Sequence variants of a minibinder against a NifU N-terminal domain protein

The target is the NIF system FeS cluster assembly NifU N-terminal domain-containing protein from the Patescibacteria group.

Target sequence: MATLYPHPVMRHCRAPQNYGRLKHPGQTFRGRNYFCGDALEISVKFDRRQKITAIAWQGSGCALTQAAASIFSEMIKGKTLDQVRRMKSETLIKQLKIELSPVRRKCALLPLYTMKQEDPAAD

Starting binder sequence: SEEEDDRELARLQELWRESEGDPALALRAIARARRFAAALRLPIPDRADPPPPENYHWGLEILLDDIEILRGIALETAQ

Predicted starting complex, target first:
Amino acid sequence: MATLYPHPVMRHCRAPQNYGRLKHPGQTFRGRNYFCGDALEISVKFDRRQKITAIAWQGSGCALTQAAASIFSEMIKGKTLDQVRRMKSETLIKQLKIELSPVRRKCALLPLYTMKQEDPAAD
Amino acid sequence: SEEEDDRELARLQELWRESEGDPALALRAIARARRFAAALRLPIPDRADPPPPENYHWGLEILLDDIEILRGIALETAQ
């Protein structure tokens, strides 16, 4: 039974979650991975408790970055920005269920660094 | 077959190594790699524009890495 489910990276590449654009976002974040050339835009809406109620993302990039963005967008629904900014990198990496080289880790972490407003390649 | 796919991937890796400093070879290898990924139904994103010629070698490296990851996952989950 469980072995018949597609791997999370494959599933999210074939059917990305929350891909697109919000009509009236409360905040929009933009990030780039200068190492591999990927770029990402994440838009969110908040409720009156400052929890994320809607999220959309668009971007250019490799399959891994897009799968990671799709997974990440599901993980942050219902969280505040402070909770997202405190999220550890390994929390996102574990959801991918693959081993990644240091270079490919940077690709997978672009969504998280975008919302932290950090560039892992910048000084 | 899996054996045929292993040979094609190995050939693509050879083409990647040979393509350093050879944008024309890198571009042909990119096209071949994309056909291979499509035949395997791997979810590689399409891009509207190719990279500039000086980046073809890098673009091929990233594409082959995506293919290896996604194919490896597909083989692991196949029944």

All structures and binding changes described here come from computer predictions, not measurements.

1. Compared with the starting design, does the Q79F variant have improved binding to the target? Result: No, predicted binding is on a par. Gln79 is the binder's last residue, and neither it nor phenylalanine keeps a steady contact with the target, so the aromatic ring probably has nothing to rest against. The starting design remains the running best.

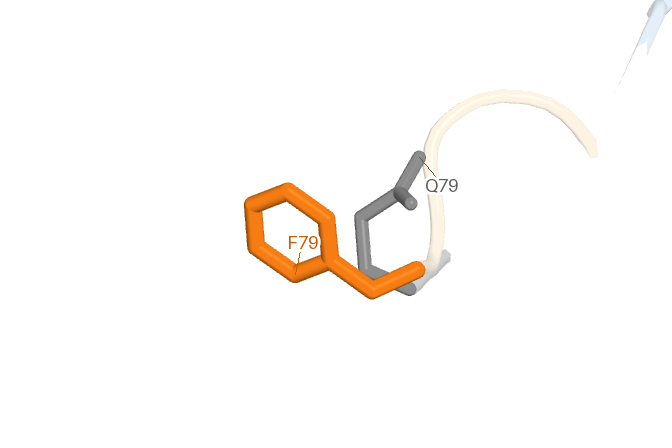
Q79F, with the old binder laid onto the new pose, the old side chain gray and the new one orange; target residues, blue in close-ups, are too distant to be drawn. Dashes in these pictures mark polar contacts in a single prediction; only those that persist from model to model count as bonds in the text.

2. Does D66I bring about stronger binding than that of the running best? Result: No, predicted binding weakens sharply. Asp66, in the binder's third helix, rests against target Cys62, hydrogen-bonds to the backbone of Ala63 and forms a salt bridge with Arg104. Isoleucine can supply neither polar interaction, which may be why the variant cannot be placed on the target with confidence.

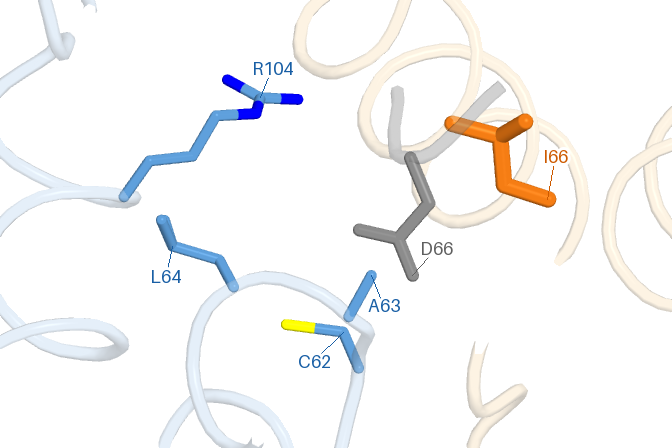
D66I beside target Cys62, Ala63, Leu64 and Arg104.

3. Is binding to the target enhanced by the I69S variant? Result: Yes, it is predicted to be enhanced. Ile69, in the binder's third helix, only grazes target Arg104. Serine holds no steady contact in this model, but the neighbouring binder residue Leu70 now packs against target Met10. A small polar side chain may suit the surroundings of the charged arginine and let the helix settle. I69S is carried forward.

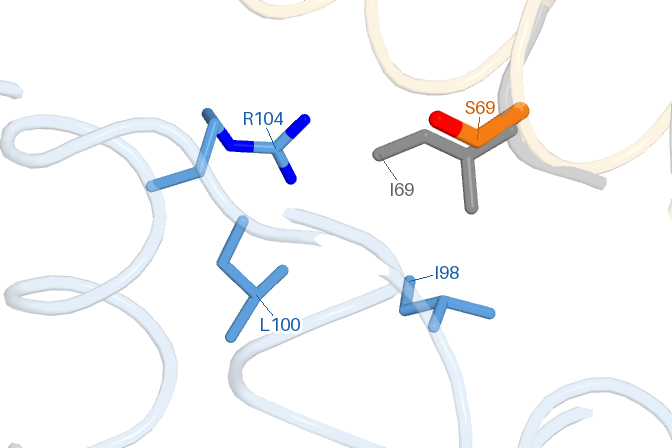
I69S with target Ile98, Leu100 and Arg104.

4. Is it correct to say that the D66L variant outperforms the running best in binding the target? Result: No, it is predicted to underperform by a wide margin. Binder Asp66 lies against target Ala63, hydrogen-bonds to its backbone and pairs with Arg104. With leucine, no reliable bound arrangement emerges. Leucine branches much as aspartate does, suggesting that this site needs the carboxylate's chemistry and that shape alone is insufficient.

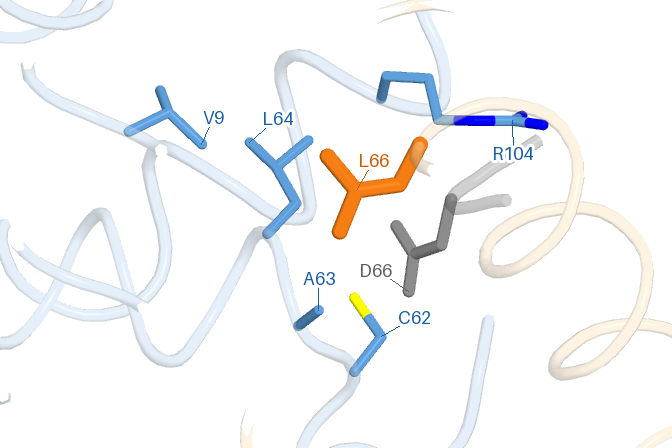
D66L among target Val9, Cys62, Ala63, Leu64 and Arg104.

5. True or false: the Q79A variant would outperform the running best in binding the target. Result: False, the two are predicted to roughly tie. Alanine, like glutamine, forms no lasting contact from the binder's tail. Since both a large and a small replacement make little difference, this position appears to lie outside the interface.

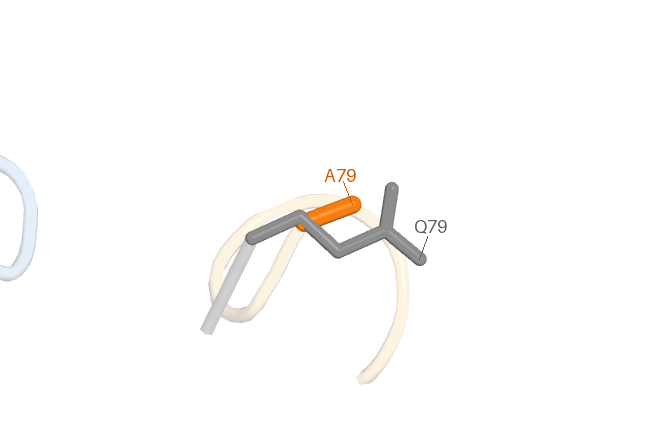
Q79A, with no target residue near enough to be drawn.

6. Is the W58V+L70M variant worse at binding the target than the running best? Result: No, it is predicted to be about equivalent. Both replacements lie in the binder's third helix. Valine leans on target Phe35 as tryptophan does, while methionine keeps leucine's contact with target Met10 and also reaches Cys13. Elsewhere, binder Ile62 gains contact with target Cys36, binder Pro45 leaves target Cys62, and the backbone of binder Arg41 loses a hydrogen bond to target Arg14. Gains and losses may cancel, and neither replacement is kept.

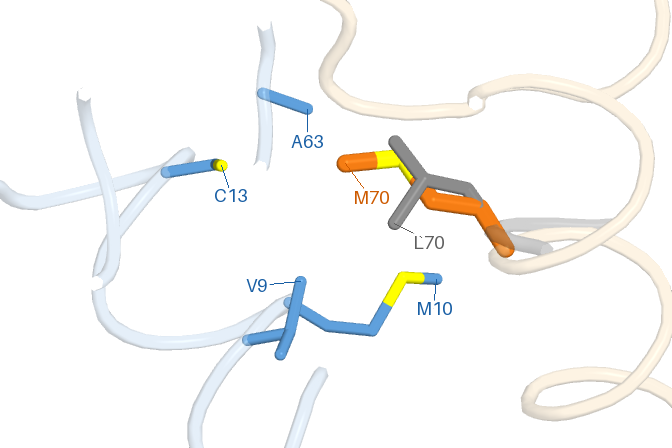
L70M with target Val9, Met10, Cys13 and Ala63.

7. Compared with the running best, does the W58S+T77D variant have improved binding to the target? Result: Yes, predicted binding improves greatly. In the binder's third helix, Ser58 retains tryptophan's contact with target Phe35 and adds a hydrogen bond to its backbone. Binder Asn55 now bonds to that backbone too and packs against target Cys36, although the backbone bond from binder Arg41 to target Arg14 is lost. Near the helix's far end, Thr77 has no steady partner, while Asp77 brushes target Met1, Ala2, Thr3 and His7. A small hydroxyl-bearing residue may let the helix approach the Phe35 loop more closely, but neither replacement is tested alone, so neither can take the credit. Both are carried forward.

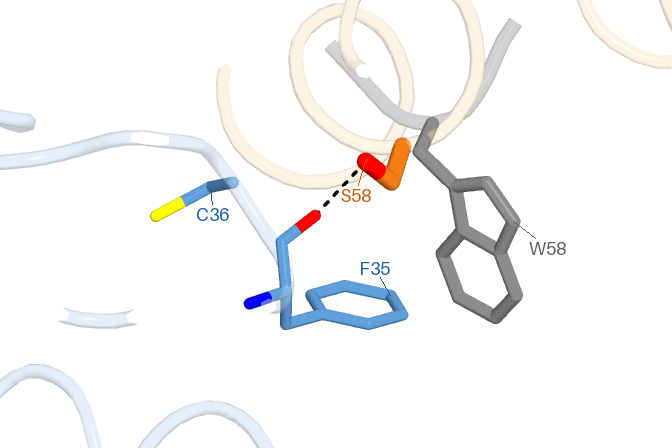
W58S beside target Phe35 and Cys36.

8. Does R41E bring about stronger binding than that of the running best? Result: No, computed binding roughly matches it. Arg41, in a binder loop, only skims target Arg14, and glutamate does the same. Reversing the charge could in principle attract that arginine, but the contact is probably too marginal to matter. The binder keeps Arg41.

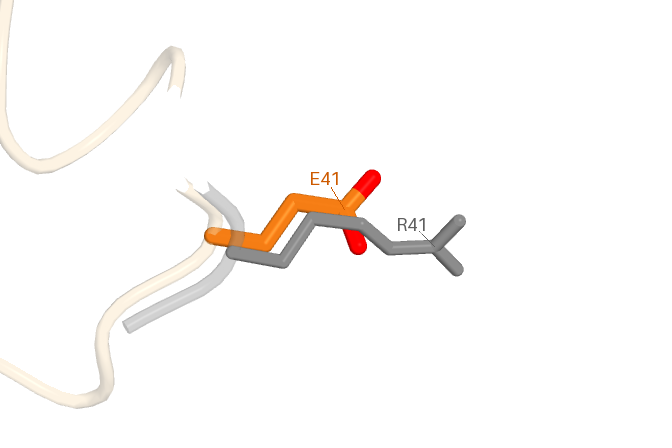
R41E, with no target residue close enough to appear.

9. Is binding to the target enhanced by the P43K variant? Result: No, it is predicted to be greatly diminished. Pro43, in a binder loop, nestles against Met10, Cys13 and Arg14 on a target helix. With lysine, the binder's placement becomes uncertain. Losing the compact ring may loosen both the loop and its packing, and a positive charge near target Arg14 could add to the cost.

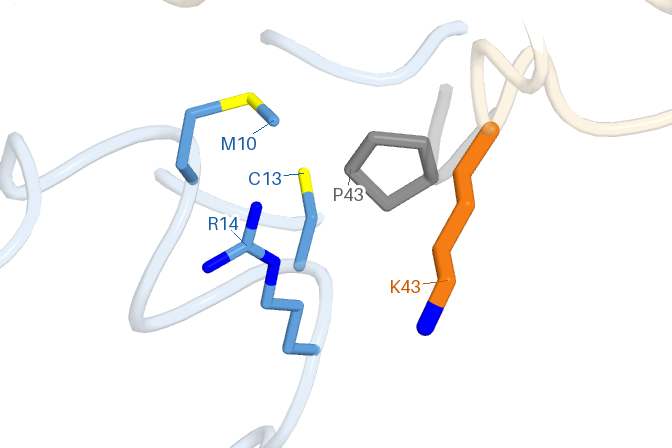
P43K with target Met10, Cys13 and Arg14.

10. Is it correct to say that the N55F+D65V variant outperforms the running best in binding the target? Result: No, it is predicted to underperform. In the binder's third helix, Asn55 hydrogen-bonds to the backbone of target Tyr34 and Phe35 and touches Cys36. Phenylalanine gives up those bonds and lies against Phe35, Cys36 and Gly37. At binder position 65, valine keeps aspartate's packing against target Arg104 but loses the salt bridge. Nonpolar contact may be a poor substitute for the backbone bonds, though the effects of the two replacements cannot be separated. Neither is kept.

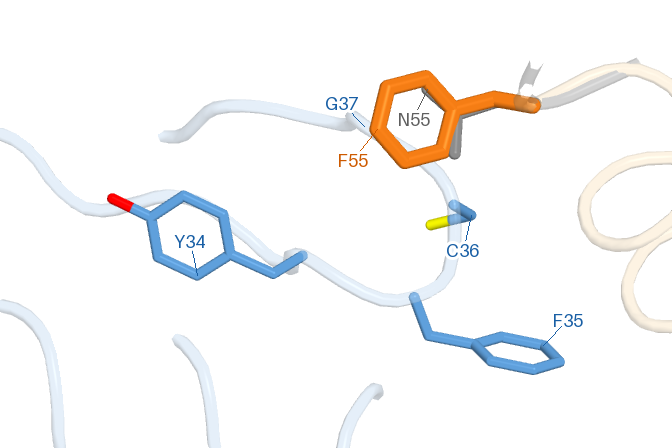
N55F beside target Tyr34, Phe35, Cys36 and Gly37.

11. True or false: the I73Q variant would outperform the running best in binding the target. Result: False, it is expected to underperform. Ile73, in the binder's third helix, packs against target His7 and Met10, and so does glutamine. The variant even adds contacts: binder Leu70 meets target Ala63, and binder Asp77 touches target Pro6 and hydrogen-bonds to the backbone of His7. The contacts alone therefore do not explain the decline. A polar amide may simply suit the methionine surface less well than isoleucine does.

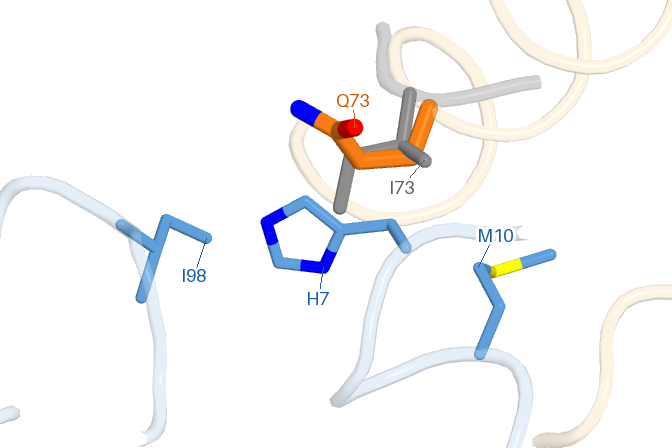
I73Q with target His7, Met10 and Ile98.

12. Is the P43L variant worse at binding the target than the running best? Result: Yes, it is predicted to be far worse. Binder Pro43 fits against target Met10, Cys13 and Arg14, whereas the leucine variant yields no dependable model of the complex. Leucine is hydrophobic and uncharged, yet it shares lysine's outcome. This points to proline's compact shape or its restraint of the loop backbone as the feature that matters.

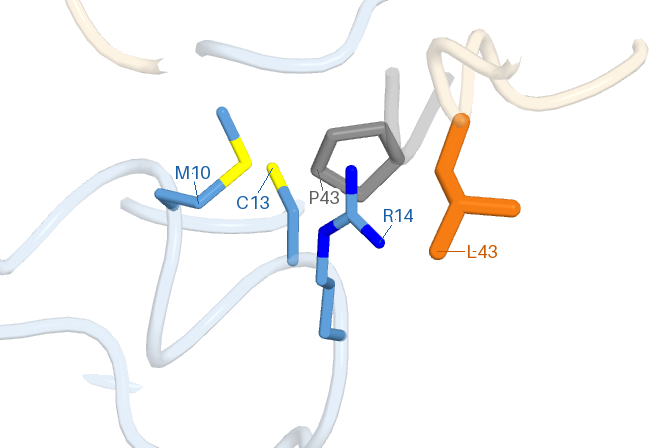
P43L beside target Met10, Cys13 and Arg14.

13. Compared with the running best, does the R47F variant have improved binding to the target? Result: No, modelled binding is on a par. Arg47, in a binder loop, forms a salt bridge with Asp38 on a target strand. Phenylalanine instead lies against target Ser60 and Gly61, small residues that leave room for a flat ring. The new packing may offset the lost charge pair. Arg47 stays in the running best.

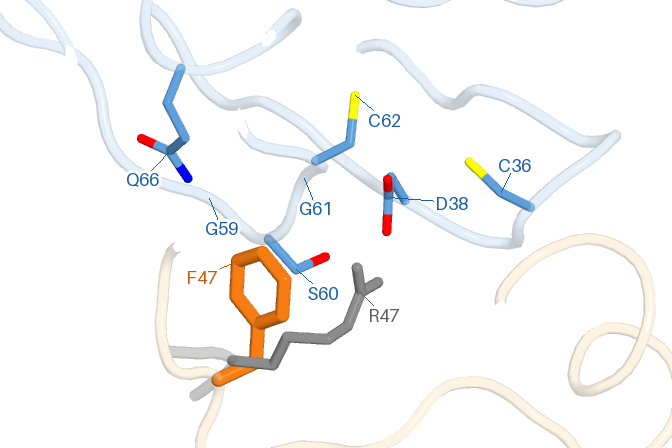
R47F with nearby target residues, including Asp38, Ser60 and Gly61.

14. Does D65G bring about stronger binding than that of the running best? Result: Yes, stronger binding is predicted. Asp65, in the binder's third helix, packs against target Arg104 and forms a salt bridge with it. With glycine, the arginine hydrogen-bonds directly to the binder's backbone. Glycine usually costs a helix some stability, but removing the side chain may give Arg104 a better approach, and binder Asp66 still offers it a negative charge. D65G is carried forward.

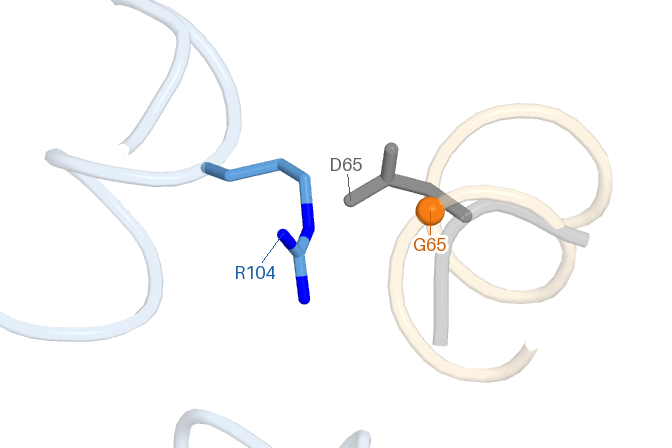
D65G beside target Arg104.

15. Is binding to the target enhanced by the N55K variant? Result: No, predicted binding is essentially unaltered. Binder Asn55 hydrogen-bonds to the backbone of target Phe35 and touches Cys36. Lysine bonds to the backbone of target Tyr34 instead and lies along Phe35 and Cys36. Both side chains can donate a hydrogen bond to this loop, which may make them interchangeable. The running best keeps Asn55.

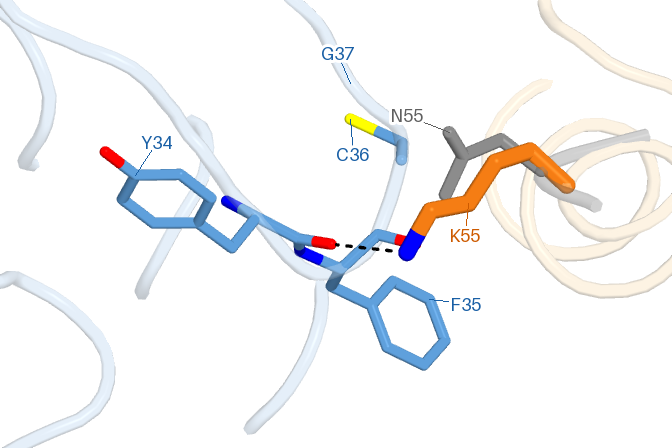
N55K with target Tyr34, Phe35, Cys36 and Gly37.

16. Is it correct to say that the R41E+D66L variant outperforms the running best in binding the target? Result: No, it is predicted to underperform badly. At binder position 41, glutamate loses arginine's faint contact with target Arg14. Binder Leu66 packs against target Ala63 and Leu64 but lacks aspartate's hydrogen bonds to their backbone and its salt bridge with Arg104. Binder Gly65 also loses its bond to that arginine. In the binder loop, Pro45 trades target Cys62 for Cys13, the Asp46 backbone bonds to target Gln66, and Arg47 meets target Gly61. D66L is the likely cause of the drop, since on earlier designs it is very damaging alone while R41E is neutral. Neither is kept.

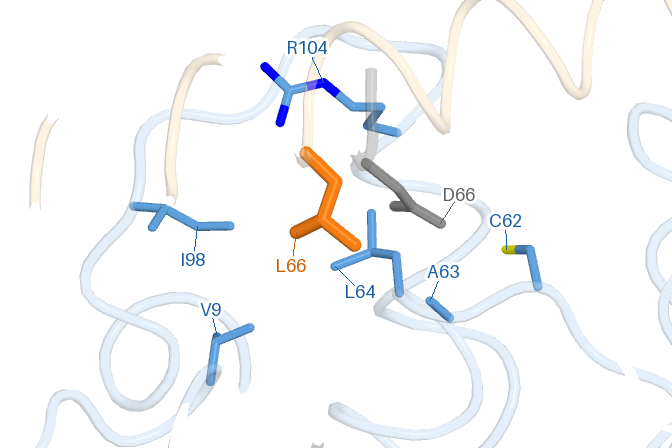
D66L with nearby target residues, including Cys62, Ala63, Leu64 and Arg104.

The best design overall is variant 14, which carries W58S+D65G+I69S+T77D. It is predicted to bind far better than the starting design, and its interface is modelled with confidence.

Final binder sequence: SEEEDDRELARLQELWRESEGDPALALRAIARARRFAAALRLPIPDRADPPPPENYHSGLEILLGDIESLRGIALEDAQ

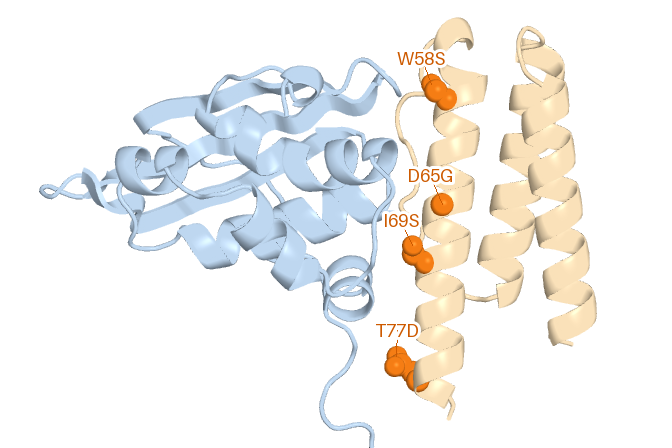
The whole final complex, with the target pale blue, the binder pale orange and the side chains that differ from the start shown as orange spheres.

What does this target want from a binder? Above all, the predictions favor aspartate at binder position 66, bonding to the backbone of target Ala63 and Leu64 and pairing with Arg104, and proline at position 43, seated against target Met10, Cys13 and Arg14. Near target Arg104 they favor small residues: in the final model, both the backbone of binder Gly65 and binder Ser69 hydrogen-bond to it. At the target's Phe35 loop they favor hydrogen-bond donors, namely asparagine or lysine at binder position 55 and serine at 58, although the serine's benefit is seen only together with Asp77.

Hydrophobic packing completes the modelled interface. Binder Leu70 and Ile73 cover target Met10, while binder Pro45 and Ile62, neither of which is varied, lie against target Cys62 and nearby residues. Binder positions 41, 47 and 79 tolerate the replacements tried. The predictions argue against hydrophobic replacements for Asp66, the loss of Pro43, glutamine in place of Ile73, and making positions 55 and 65 hydrophobic together.